The target was chemotaxis protein CheA from Piscirickettsia, possibly a single domain of it.

Target sequence: MNLEQDDLPYFRGECDDLINELTQSVDLLAENPKDSDTINSMFRAIHTLKGNAKIAGSVELENLCSLIEDVLEAFRQGKLEPNQKLLQLANLSIDGLKKMLDELYELKEADSAHPKLIAALRFVVQR

Starting minibinder sequence: SSGLSSSEREKRLDAAEDRIDDAHDKIRAAAKKEIKEKEKKNGGISYEEENQIWLNAAETGEKVYDKIMAAQ

In silico complex, binder last:
């Protein structure tokens, strides 16, 4: 892990903003599942969070971000349409991101995401 | 917590993951087959019907995950 105490204010501020954006975007997709602007905004947010994970040296956060990014790319390409089940999965994924970030905010290594979450994301991507 | 070493527990979880992957492959194959059968029978399939088949497959995949992991 590459985070140090001096890094935390900027890392936390940016990552919390990205999580808030993702959370709001899931709510918007629940109202309009085909909203391409919202899907694109989510993709950019997760892509930035993945970059922050790389900078922090957190392989586990980077891996979860990569899986979420793959699902969002499938939405962008029209290969997968958001529905109630996929939006529930998105909320669980955001909870997983928050849990990892809380550990990183304490300057601890983030644990692996729950294996059930990883399996569900992989199932959706591998159609 | 069961008396198994960390290495032994990791091996059991890896094997369970393989069984889950195999089951998920079969579930996806069954969904694809159902889609093809409906396309042939009905002369097509709506986006909504196809999406429902995939939703059902995902729910089945979650249940299979839980069953395999509960046996660990």
């Amino acid at each position: 892990m590459n985070l140090e105490q001096d890094d935390l204010p900027y890392f936390r501020g940016e990552c919390d903003d990205l999580i808030n954006e993702l959370t709001q975007s899931v709510d918007l997709l629940a109202e309009n599942p085909k909203d391409s602007d919202t899907i694109n905004s989510m993709f950019r947010a997760i892509h930035t969070l993945k970059g922050n994970a790389k900078i922090a040296g957190s392989v586990e956060l980077e891996n979860l971000c990569s899986l979420i990014e793959d699902v969002l790319e499938a939405f962008r390409q029209g290969k997968l349409e958001p529905n109630q089940k996929l939006l529930q999965l998105a909320n669980l994924s955001i909870d997983g991101l928050k849990k990892m970030l809380d550990e990183l905010y304490e300057l601890k290594e983030a644990d692996s995401a729950h294996p059930k979450l990883i399996a569900a994301l992989r199932f959706v991507v591998q159609r | 917590s069961s008396g198994l070493s960390s290495s032994e527990r990791e091996k059991r979880l890896d094997a369970a993951e393989d069984r889950i992957d195999d089951a998920h492959d079969k579930i996806r194959a069954a969904a694809k087959k159902e889609i093809k059968e409906k396309e042939k029978k009905n002369g097509g399939i709506s986006y909504e019907e196809e999406n429902q088949i995939w939703l059902n497959a995902a729910e089945t995949g979650e249940k299979v995950y839980d069953k395999i992991m509960a046996a660990q």

All structures and binding outcomes here came from computation, and none was measured.

Step 1 made the replacements R28K and A58R in the starting binder. R28, on helix 1, lay against target F123 and Q126 and hydrogen-bonded to Q126, while A58, on helix 2, rested on F123. The model suggested that the pair left affinity far lower than before, and the starting design remained the parent, the best so far and the base for the next step. The variant could not be placed reliably. Lysine may not have reproduced arginine's hydrogen bonding, or R58 may have been repelled by nearby target K85.

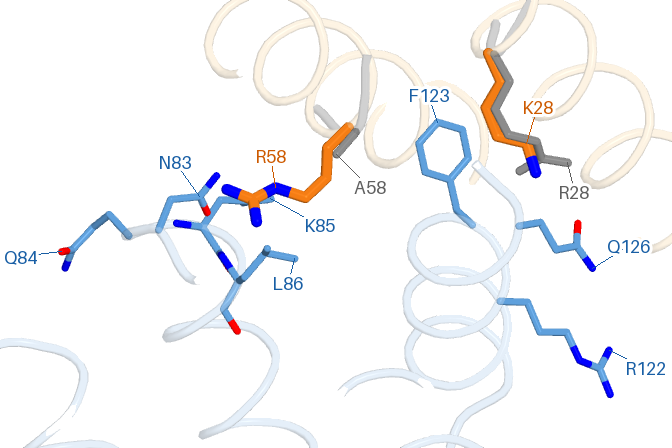
R28K and A58R laid onto the parent's pose near target K85, F123 and Q126, with old side chains in gray, new ones in orange and target residues in blue. These views use one predicted model apiece and draw its polar contacts as dashes; the text follows the consensus of the predictions, so the two can differ.

Step 2 combined R28I with Y65R. Besides R28's hold on target F123 and Q126, this concerned Y65 on helix 2, which covered target P115, K116 and A119 and hydrogen-bonded to the K116 backbone. The variant was predicted to bind much less tightly than the parent and was dropped. Its position on the target was uncertain. Isoleucine has no side-chain donor for Q126, and R65 would bring a positive charge beside K116, so either could have been responsible.

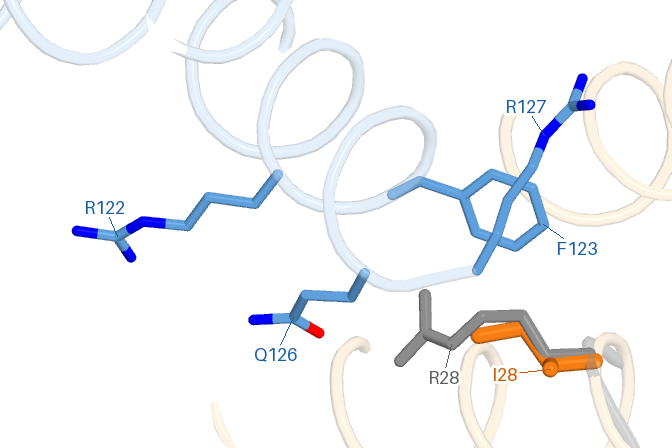
R28I laid onto the parent's pose, with target R122, F123, Q126 and R127.

Step 3 paired R28L with N51E. R28 again had its contacts with target F123 and Q126, whereas N51, on helix 2, only grazed target E81 and N83. The modelled interface was far less stable, and the parent was kept. No dependable arrangement emerged. Leucine preserved hydrophobic bulk but could not bond to Q126, and glutamate may have been unwelcome beside the acidic E81.

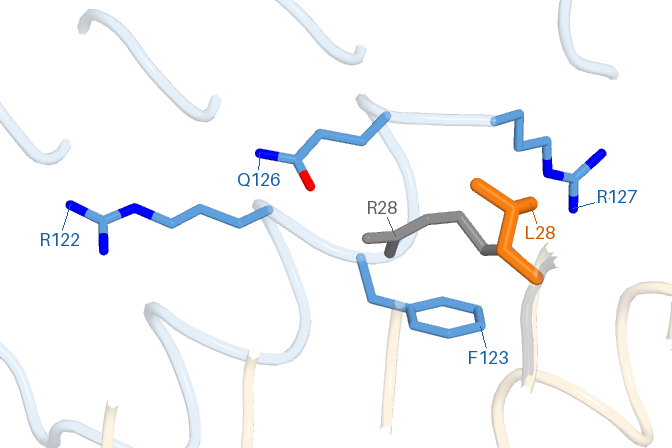
R28L laid onto the parent's pose beside target F123, Q126 and R127.

Step 4 made N51H and A58L, both on helix 2. N51 had been at the fringe of target E81 and N83, and A58 against target F123. Binding was computed to be about equal to the parent's, and neither replacement was carried forward. H51 lay against target L80 and E81 and hydrogen-bonded to the E81 backbone, while L58 reached target K85, F123 and V124. Position 58 apparently had room for a larger side chain, but the added contacts did not translate into a predicted gain.

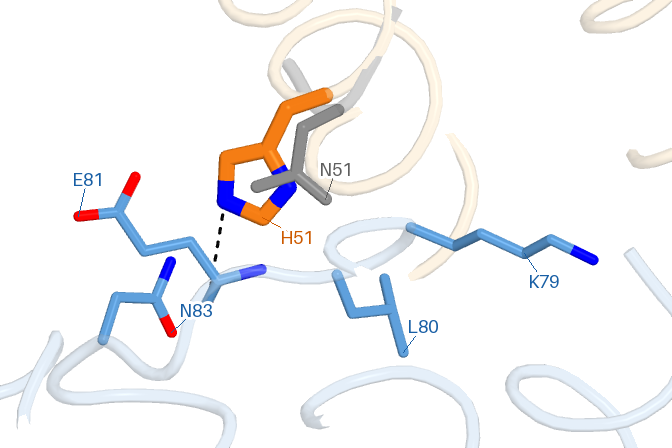
N51H, with the old binder laid onto the new pose, near target L80, E81 and N83.

Step 5 introduced E17R and Y47K. E17, on helix 1, made only marginal contact with target R122. Y47, on helix 2, leaned on target loop residue E81 and hydrogen-bonded to both its side chain and its backbone. The computed verdict was improved binding, and this variant became the parent. R17 had no persistent contact with the target, and K47 merely brushed target G78 and E81, so the contacts did not explain the gain. A lysine near the acidic E81 may have offered some longer-range attraction, though its effect could not be separated from that of E17R.

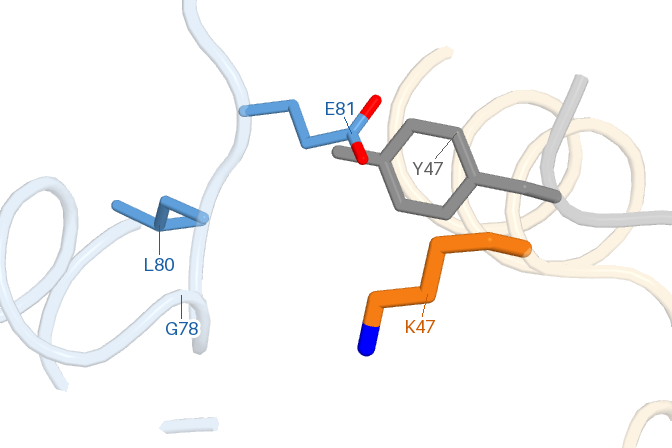
Y47K beside target G78, L80 and E81.

Step 6 made A57N and Y65W on helix 2. A57 had rested against target F123 in the starting design, and Y65 lay over target K116 and A119, hydrogen-bonded to the K116 backbone. The model put affinity far below the parent's, and both replacements were discarded. It found no convincing placement for the variant. Asparagine may have been too polar beside the F123 ring, and tryptophan, although aromatic, is larger than tyrosine and lacks its hydroxyl.

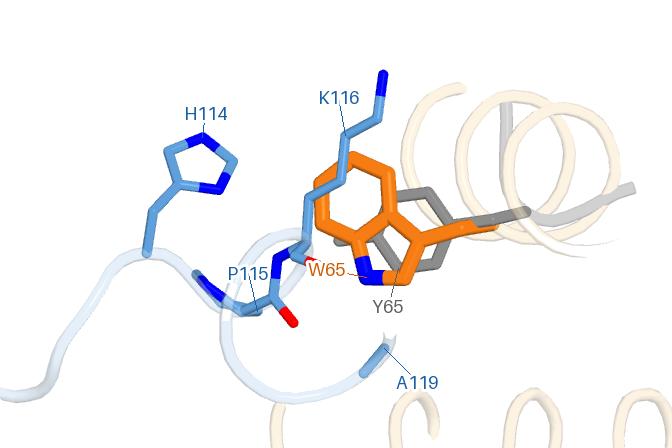
Y65W with target H114, P115, K116 and A119.

Step 7 combined I20A with Y65K. I20, on helix 1, had no lasting contact with the target, while Y65 held target K116 and A119. This variant was expected to bind far more weakly, so the parent stood. The binding geometry was unresolved. K65 would have exchanged a ring for a flexible, positive chain next to another lysine, and shrinking I20 might have loosened the binder's own core.

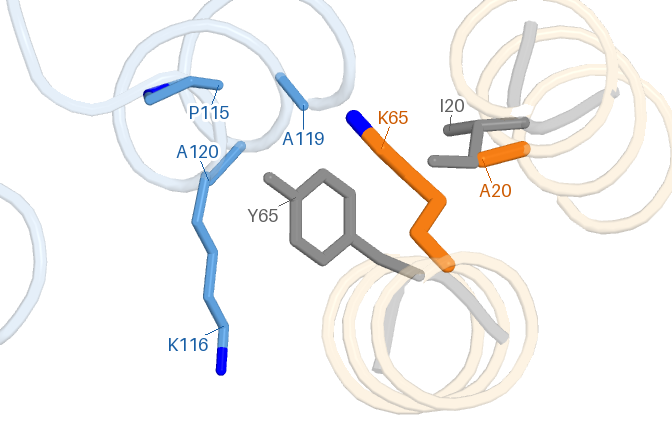
Y65K and I20A laid onto the parent's pose, with target P115, K116, A119 and A120.

Step 8 made D21N and E62R. D21, on helix 1, sat just within reach of target R122, and E62, on helix 2, lay against target K116 and formed a salt bridge with it. The predicted interface was much less stable than the parent's, and the pair was not kept. The model could not settle on a complex. Both replacements removed negative charge facing basic residues, and E62R probably turned an attraction into a repulsion.

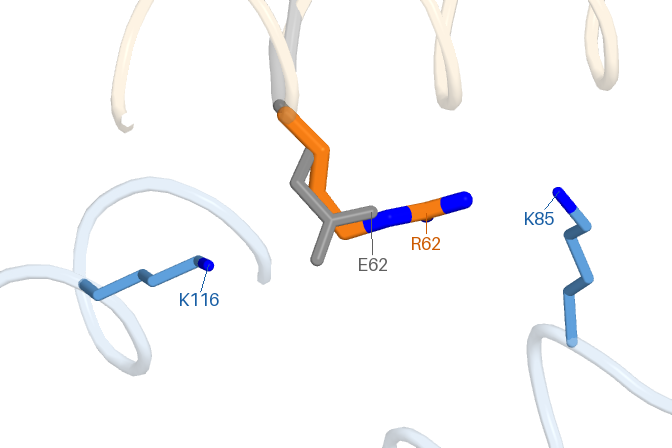
E62R laid onto the parent's pose near target K85 and K116.

Step 9 made I27T and K32F on helix 1. I27 pressed against target F123, and K32 only skimmed target R127. Predicted binding was far worse, leaving the parent unchanged. There was no trustworthy structure from which to read new contacts. Threonine is smaller and more polar than isoleucine and would plausibly have covered the F123 ring less well, although a cost from the bulky F32 could not be excluded.

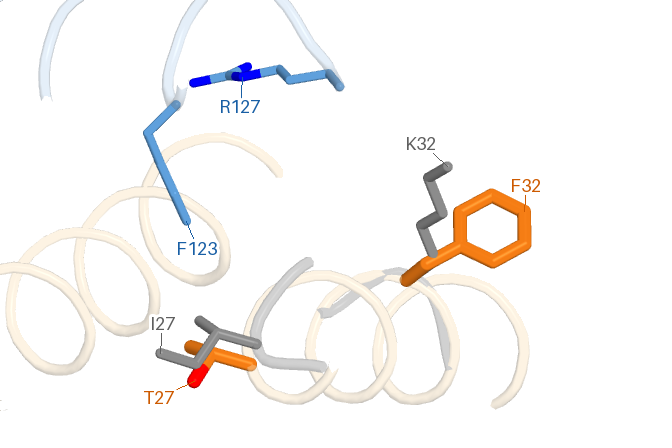
I27T and K32F laid onto the parent's pose, with target F123 and R127.

Step 10 paired R28V with Y65K. In this parent, R28 lay along target F123 and Q126 and hydrogen-bonded to both the side chain and the backbone of Q126. Y65 had its contacts with target K116 and A119. The prediction was sharply reduced binding, and the variant was set aside. Its docking was uncertain, perhaps because each replacement removed a large side chain that both covered target surface and bonded to its backbone.

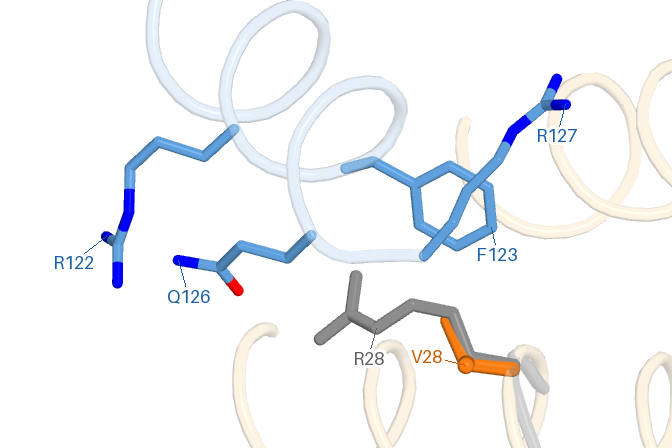
R28V laid onto the parent's pose near target R122, F123 and Q126.

Step 11 tried R28V with L55K. R28 engaged target F123 and Q126 as before, and L55, on helix 2, lay against target N83 and K85. The model suggested a large drop in affinity, and the parent was retained. Again no reliable complex formed. Valine was presumably too short and nonpolar to stand in for arginine, while K55 would have placed a like charge beside K85.

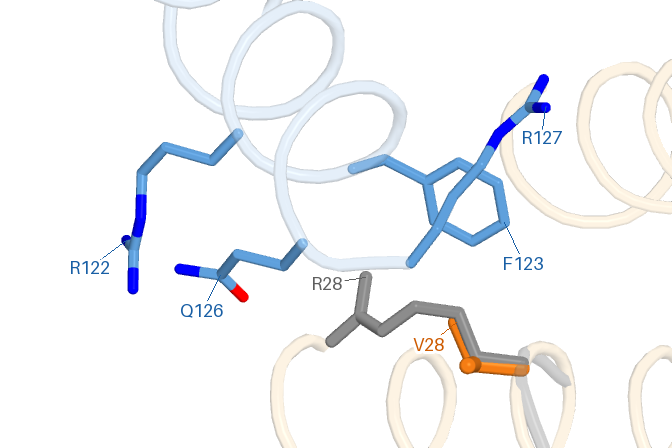
R28V laid onto the parent's pose, with target F123, Q126 and R127.

Step 12 made the neighbouring helix 2 replacements W54F and L55P. W54 lay against target R127, and L55 against target N83 and K85. The variant was predicted to bind far less tightly and was not carried forward. Its orientation on the target was undetermined. Proline lacks the backbone NH needed for helical hydrogen bonding and may have bent the helix, while phenylalanine offers an arginine a smaller aromatic face than tryptophan does.

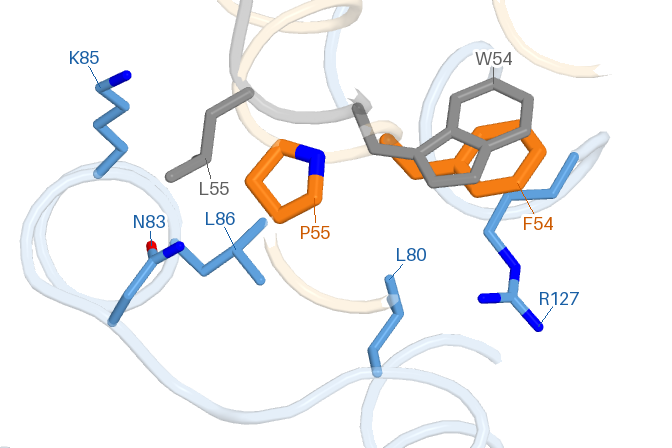
W54F and L55P with target N83, K85, L86 and R127.

Step 13 combined D21Q and H24L on helix 1. D21 was in slight contact with target R122, and H24 sat against target F123. The interface was modelled as far less stable, so the parent stayed. No clear binding mode was found. Leucine may have fitted F123 less well than the flat histidine ring did, and glutamine gave up the negative charge near R122.

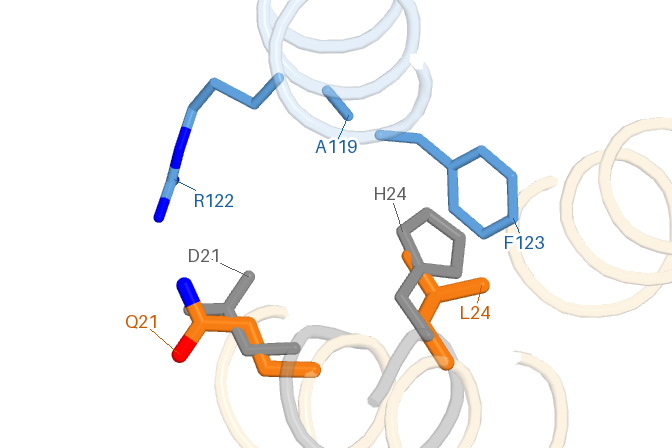
H24L and D21Q laid onto the parent's pose, with target A119, R122 and F123.

Step 14 made E59A and E62P on helix 2. E59 had no regular partner on the target, whereas E62 lay against target K116 and paired with its charge. Computed binding was much poorer than the parent's, and both replacements were dropped. The variant had no well-defined position. E62P was the likelier cause, since it removed the salt bridge and put proline within a binding helix, but it was not tested alone.

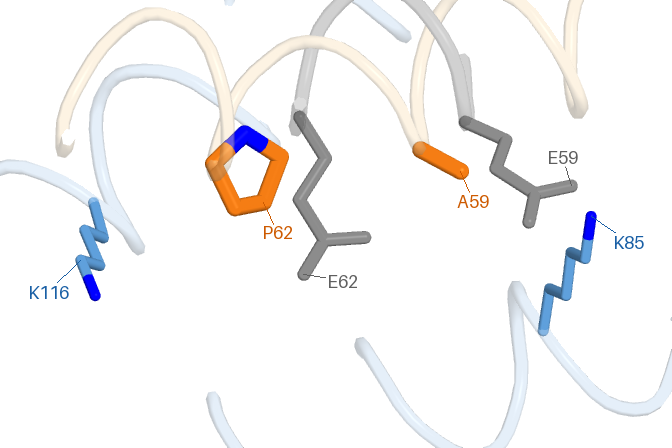
E62P and E59A near target K85 and K116.

Step 15 introduced K32H and G61A. K32, on helix 1, was at the edge of target R127, and G61, on helix 2, had no consistent target contact. The predicted verdict was stronger binding, and the variant became the new parent. A61 now rested on target F123, H32 still only grazed R127, and binder L55 lost its contact with target N83. The added methyl group plausibly filled a gap beside F123, and alanine also favors a helix more than glycine does. Removing a positive charge near R127 may have contributed too.

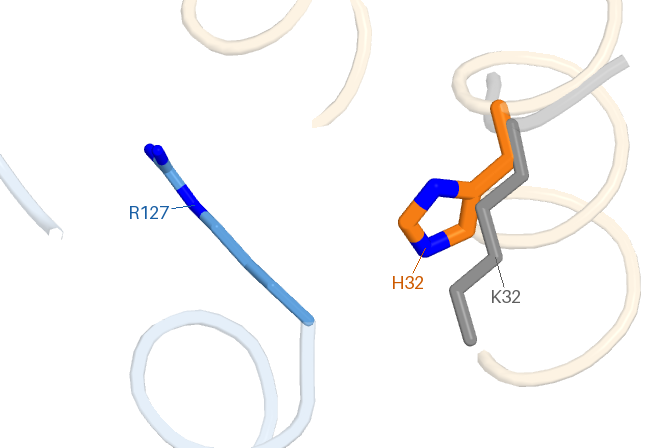
K32H beside target R127.

Step 16 made K47A and D66F on helix 2. K47 lightly touched target G78 and E81, and D66 formed a salt bridge with target K116. The model suggested much lower affinity, and the parent was kept. The variant could not be docked with any certainty. Phenylalanine could not replace the charge pairing with K116, and alanine would have removed any attraction to E81, so either loss might have mattered.

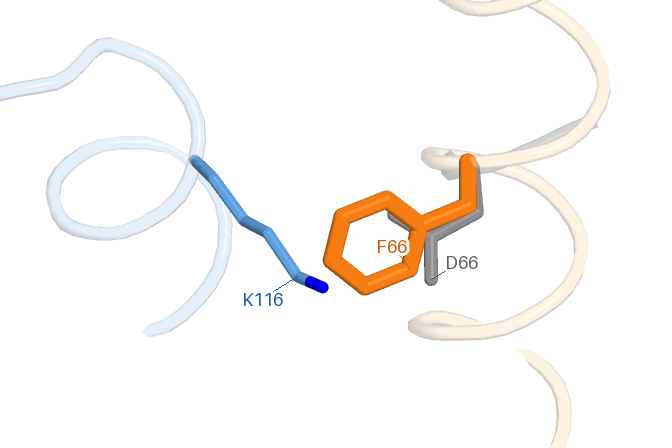
D66F laid onto the parent's pose beside target K116.

Step 17 combined E62K and Y65M. E62 now formed salt bridges with both target K85 and K116. Y65 covered target P115, K116 and A119 and hydrogen-bonded to the K116 backbone. The variant was predicted to bind less tightly than the parent and was not adopted. K62 made no sustained contact, and M65 touched only K116. Binder H24 gained contact with target A119 and binder M69 with K116, while binder L55 and A57 lost target K85 and F123, respectively. The new contacts apparently did not make up for the missing salt bridges and tyrosine ring.

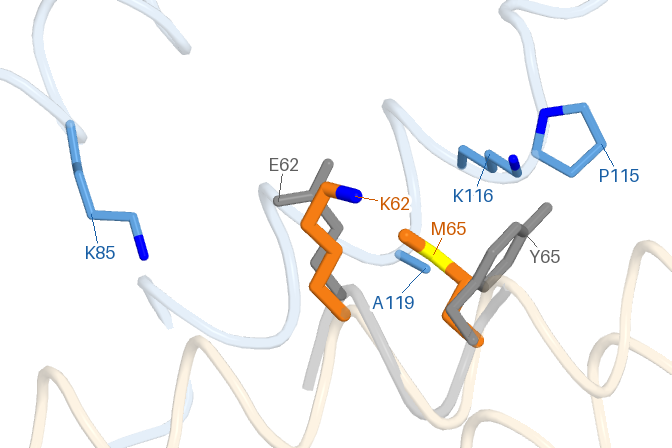
Y65M and E62K with target K85, P115, K116 and A119.

Step 18 made A58E and E59D on helix 2. A58 rested on target F123, and E59 was only just in contact with target K85. The resulting interface was predicted to be more stable, and this variant took over as the parent. E58 lay against target K85, L86 and F123 and formed a salt bridge with target R127, while D59 remained marginal to K85. Binder L55 regained target N83, and binder A57 lost F123. Glutamate probably suited a site with room for a longer chain and positive charges around it. That reading fitted the earlier variants containing L58 and R58, although each included a second replacement, as this one did.

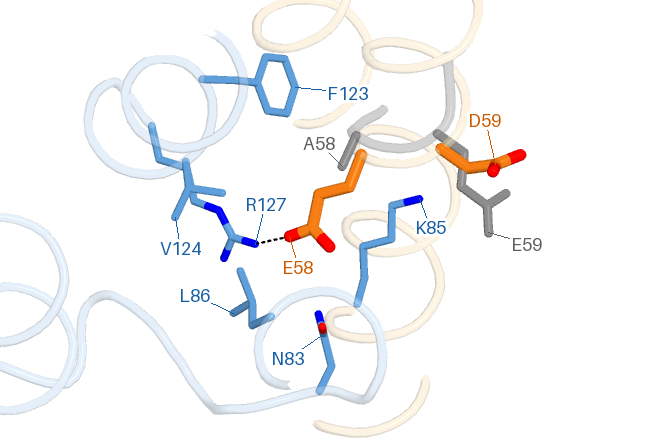
A58E and E59D with target K85, L86, F123 and R127.

Step 19 paired K47D with Y65L. K47 brushed target E81, and Y65 spanned target P115, K116 and A119 with its hydrogen bond to the K116 backbone. Binding was computed to be far worse than the parent's, and neither replacement was kept. D47 brought a negative charge close to E81. L65 still touched K116 and A119 but lost P115 and the hydrogen bond. Binder A57 recovered its contact with target F123, but binder E58 lost its salt bridge with target R127. Repulsion at one end of helix 2 and a poorer fit at the other may both have contributed.

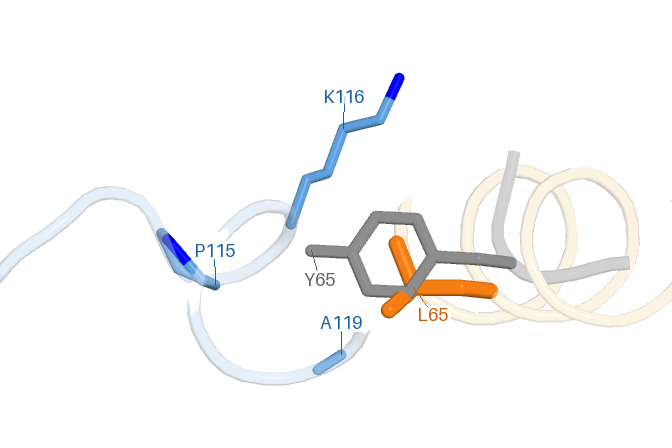
Y65L with target P115, K116 and A119.

The best design overall came from step 18 and carried E17R, K32H, Y47K, A58E, E59D and G61A. It was predicted to bind far better than the starting design, with a confidently modelled interface.

Final sequence: SSGLSSSEREKRLDAARDRIDDAHDKIRAAAHKEIKEKEKKNGGISKEEENQIWLNAEDTAEKVYDKIMAAQ

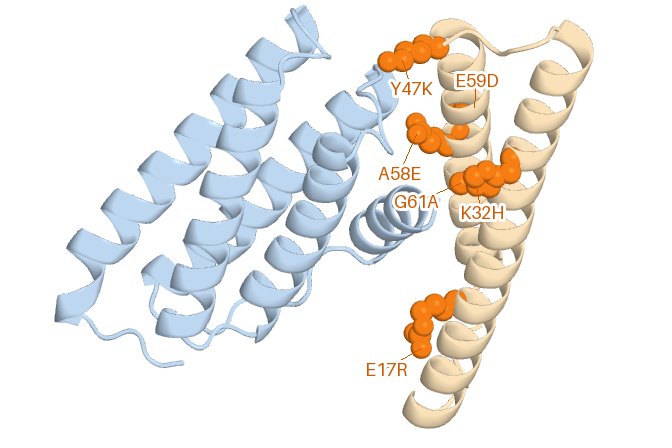
The whole final complex, with the target in pale blue, the binder in pale orange and side chains that differ from the start as orange spheres.

The predictions favored a binder that enclosed target F123 and met the surrounding basic residues with acids. Because replacements always came in pairs, each preference for a single position was an inference. Around F123, the favored binder residues were a ring at H24, a hydrophobic side chain at I27, a small methyl group at A61 and the aliphatic stem of E58. Binder R28 both lay against F123 and hydrogen-bonded to its backbone and to target Q126, and every variant with lysine, isoleucine, leucine or valine there had far weaker predicted binding.

At target P115, K116 and A119, the predictions favored binder Y65, with its broad ring and its hydrogen bond to the K116 backbone. Variants with arginine, lysine, tryptophan, methionine or leucine there all fared worse. Among the binder's acids, E58 paired with target R127, E62 with K85 and K116, D66 with K116, and D21 with R122. Binder W54 and L55 added contacts with target R127 and N83, respectively.

The changes to avoid, as far as the predictions went, were positive charges at binder positions 55, 58, 62 and 65, acids facing target E81, proline within helix 2, and the loss of R28, Y65 or the salt bridges. Extra contacts alone did not ensure better predicted binding, and the favored design combined a close fit around F123 with complementary charge.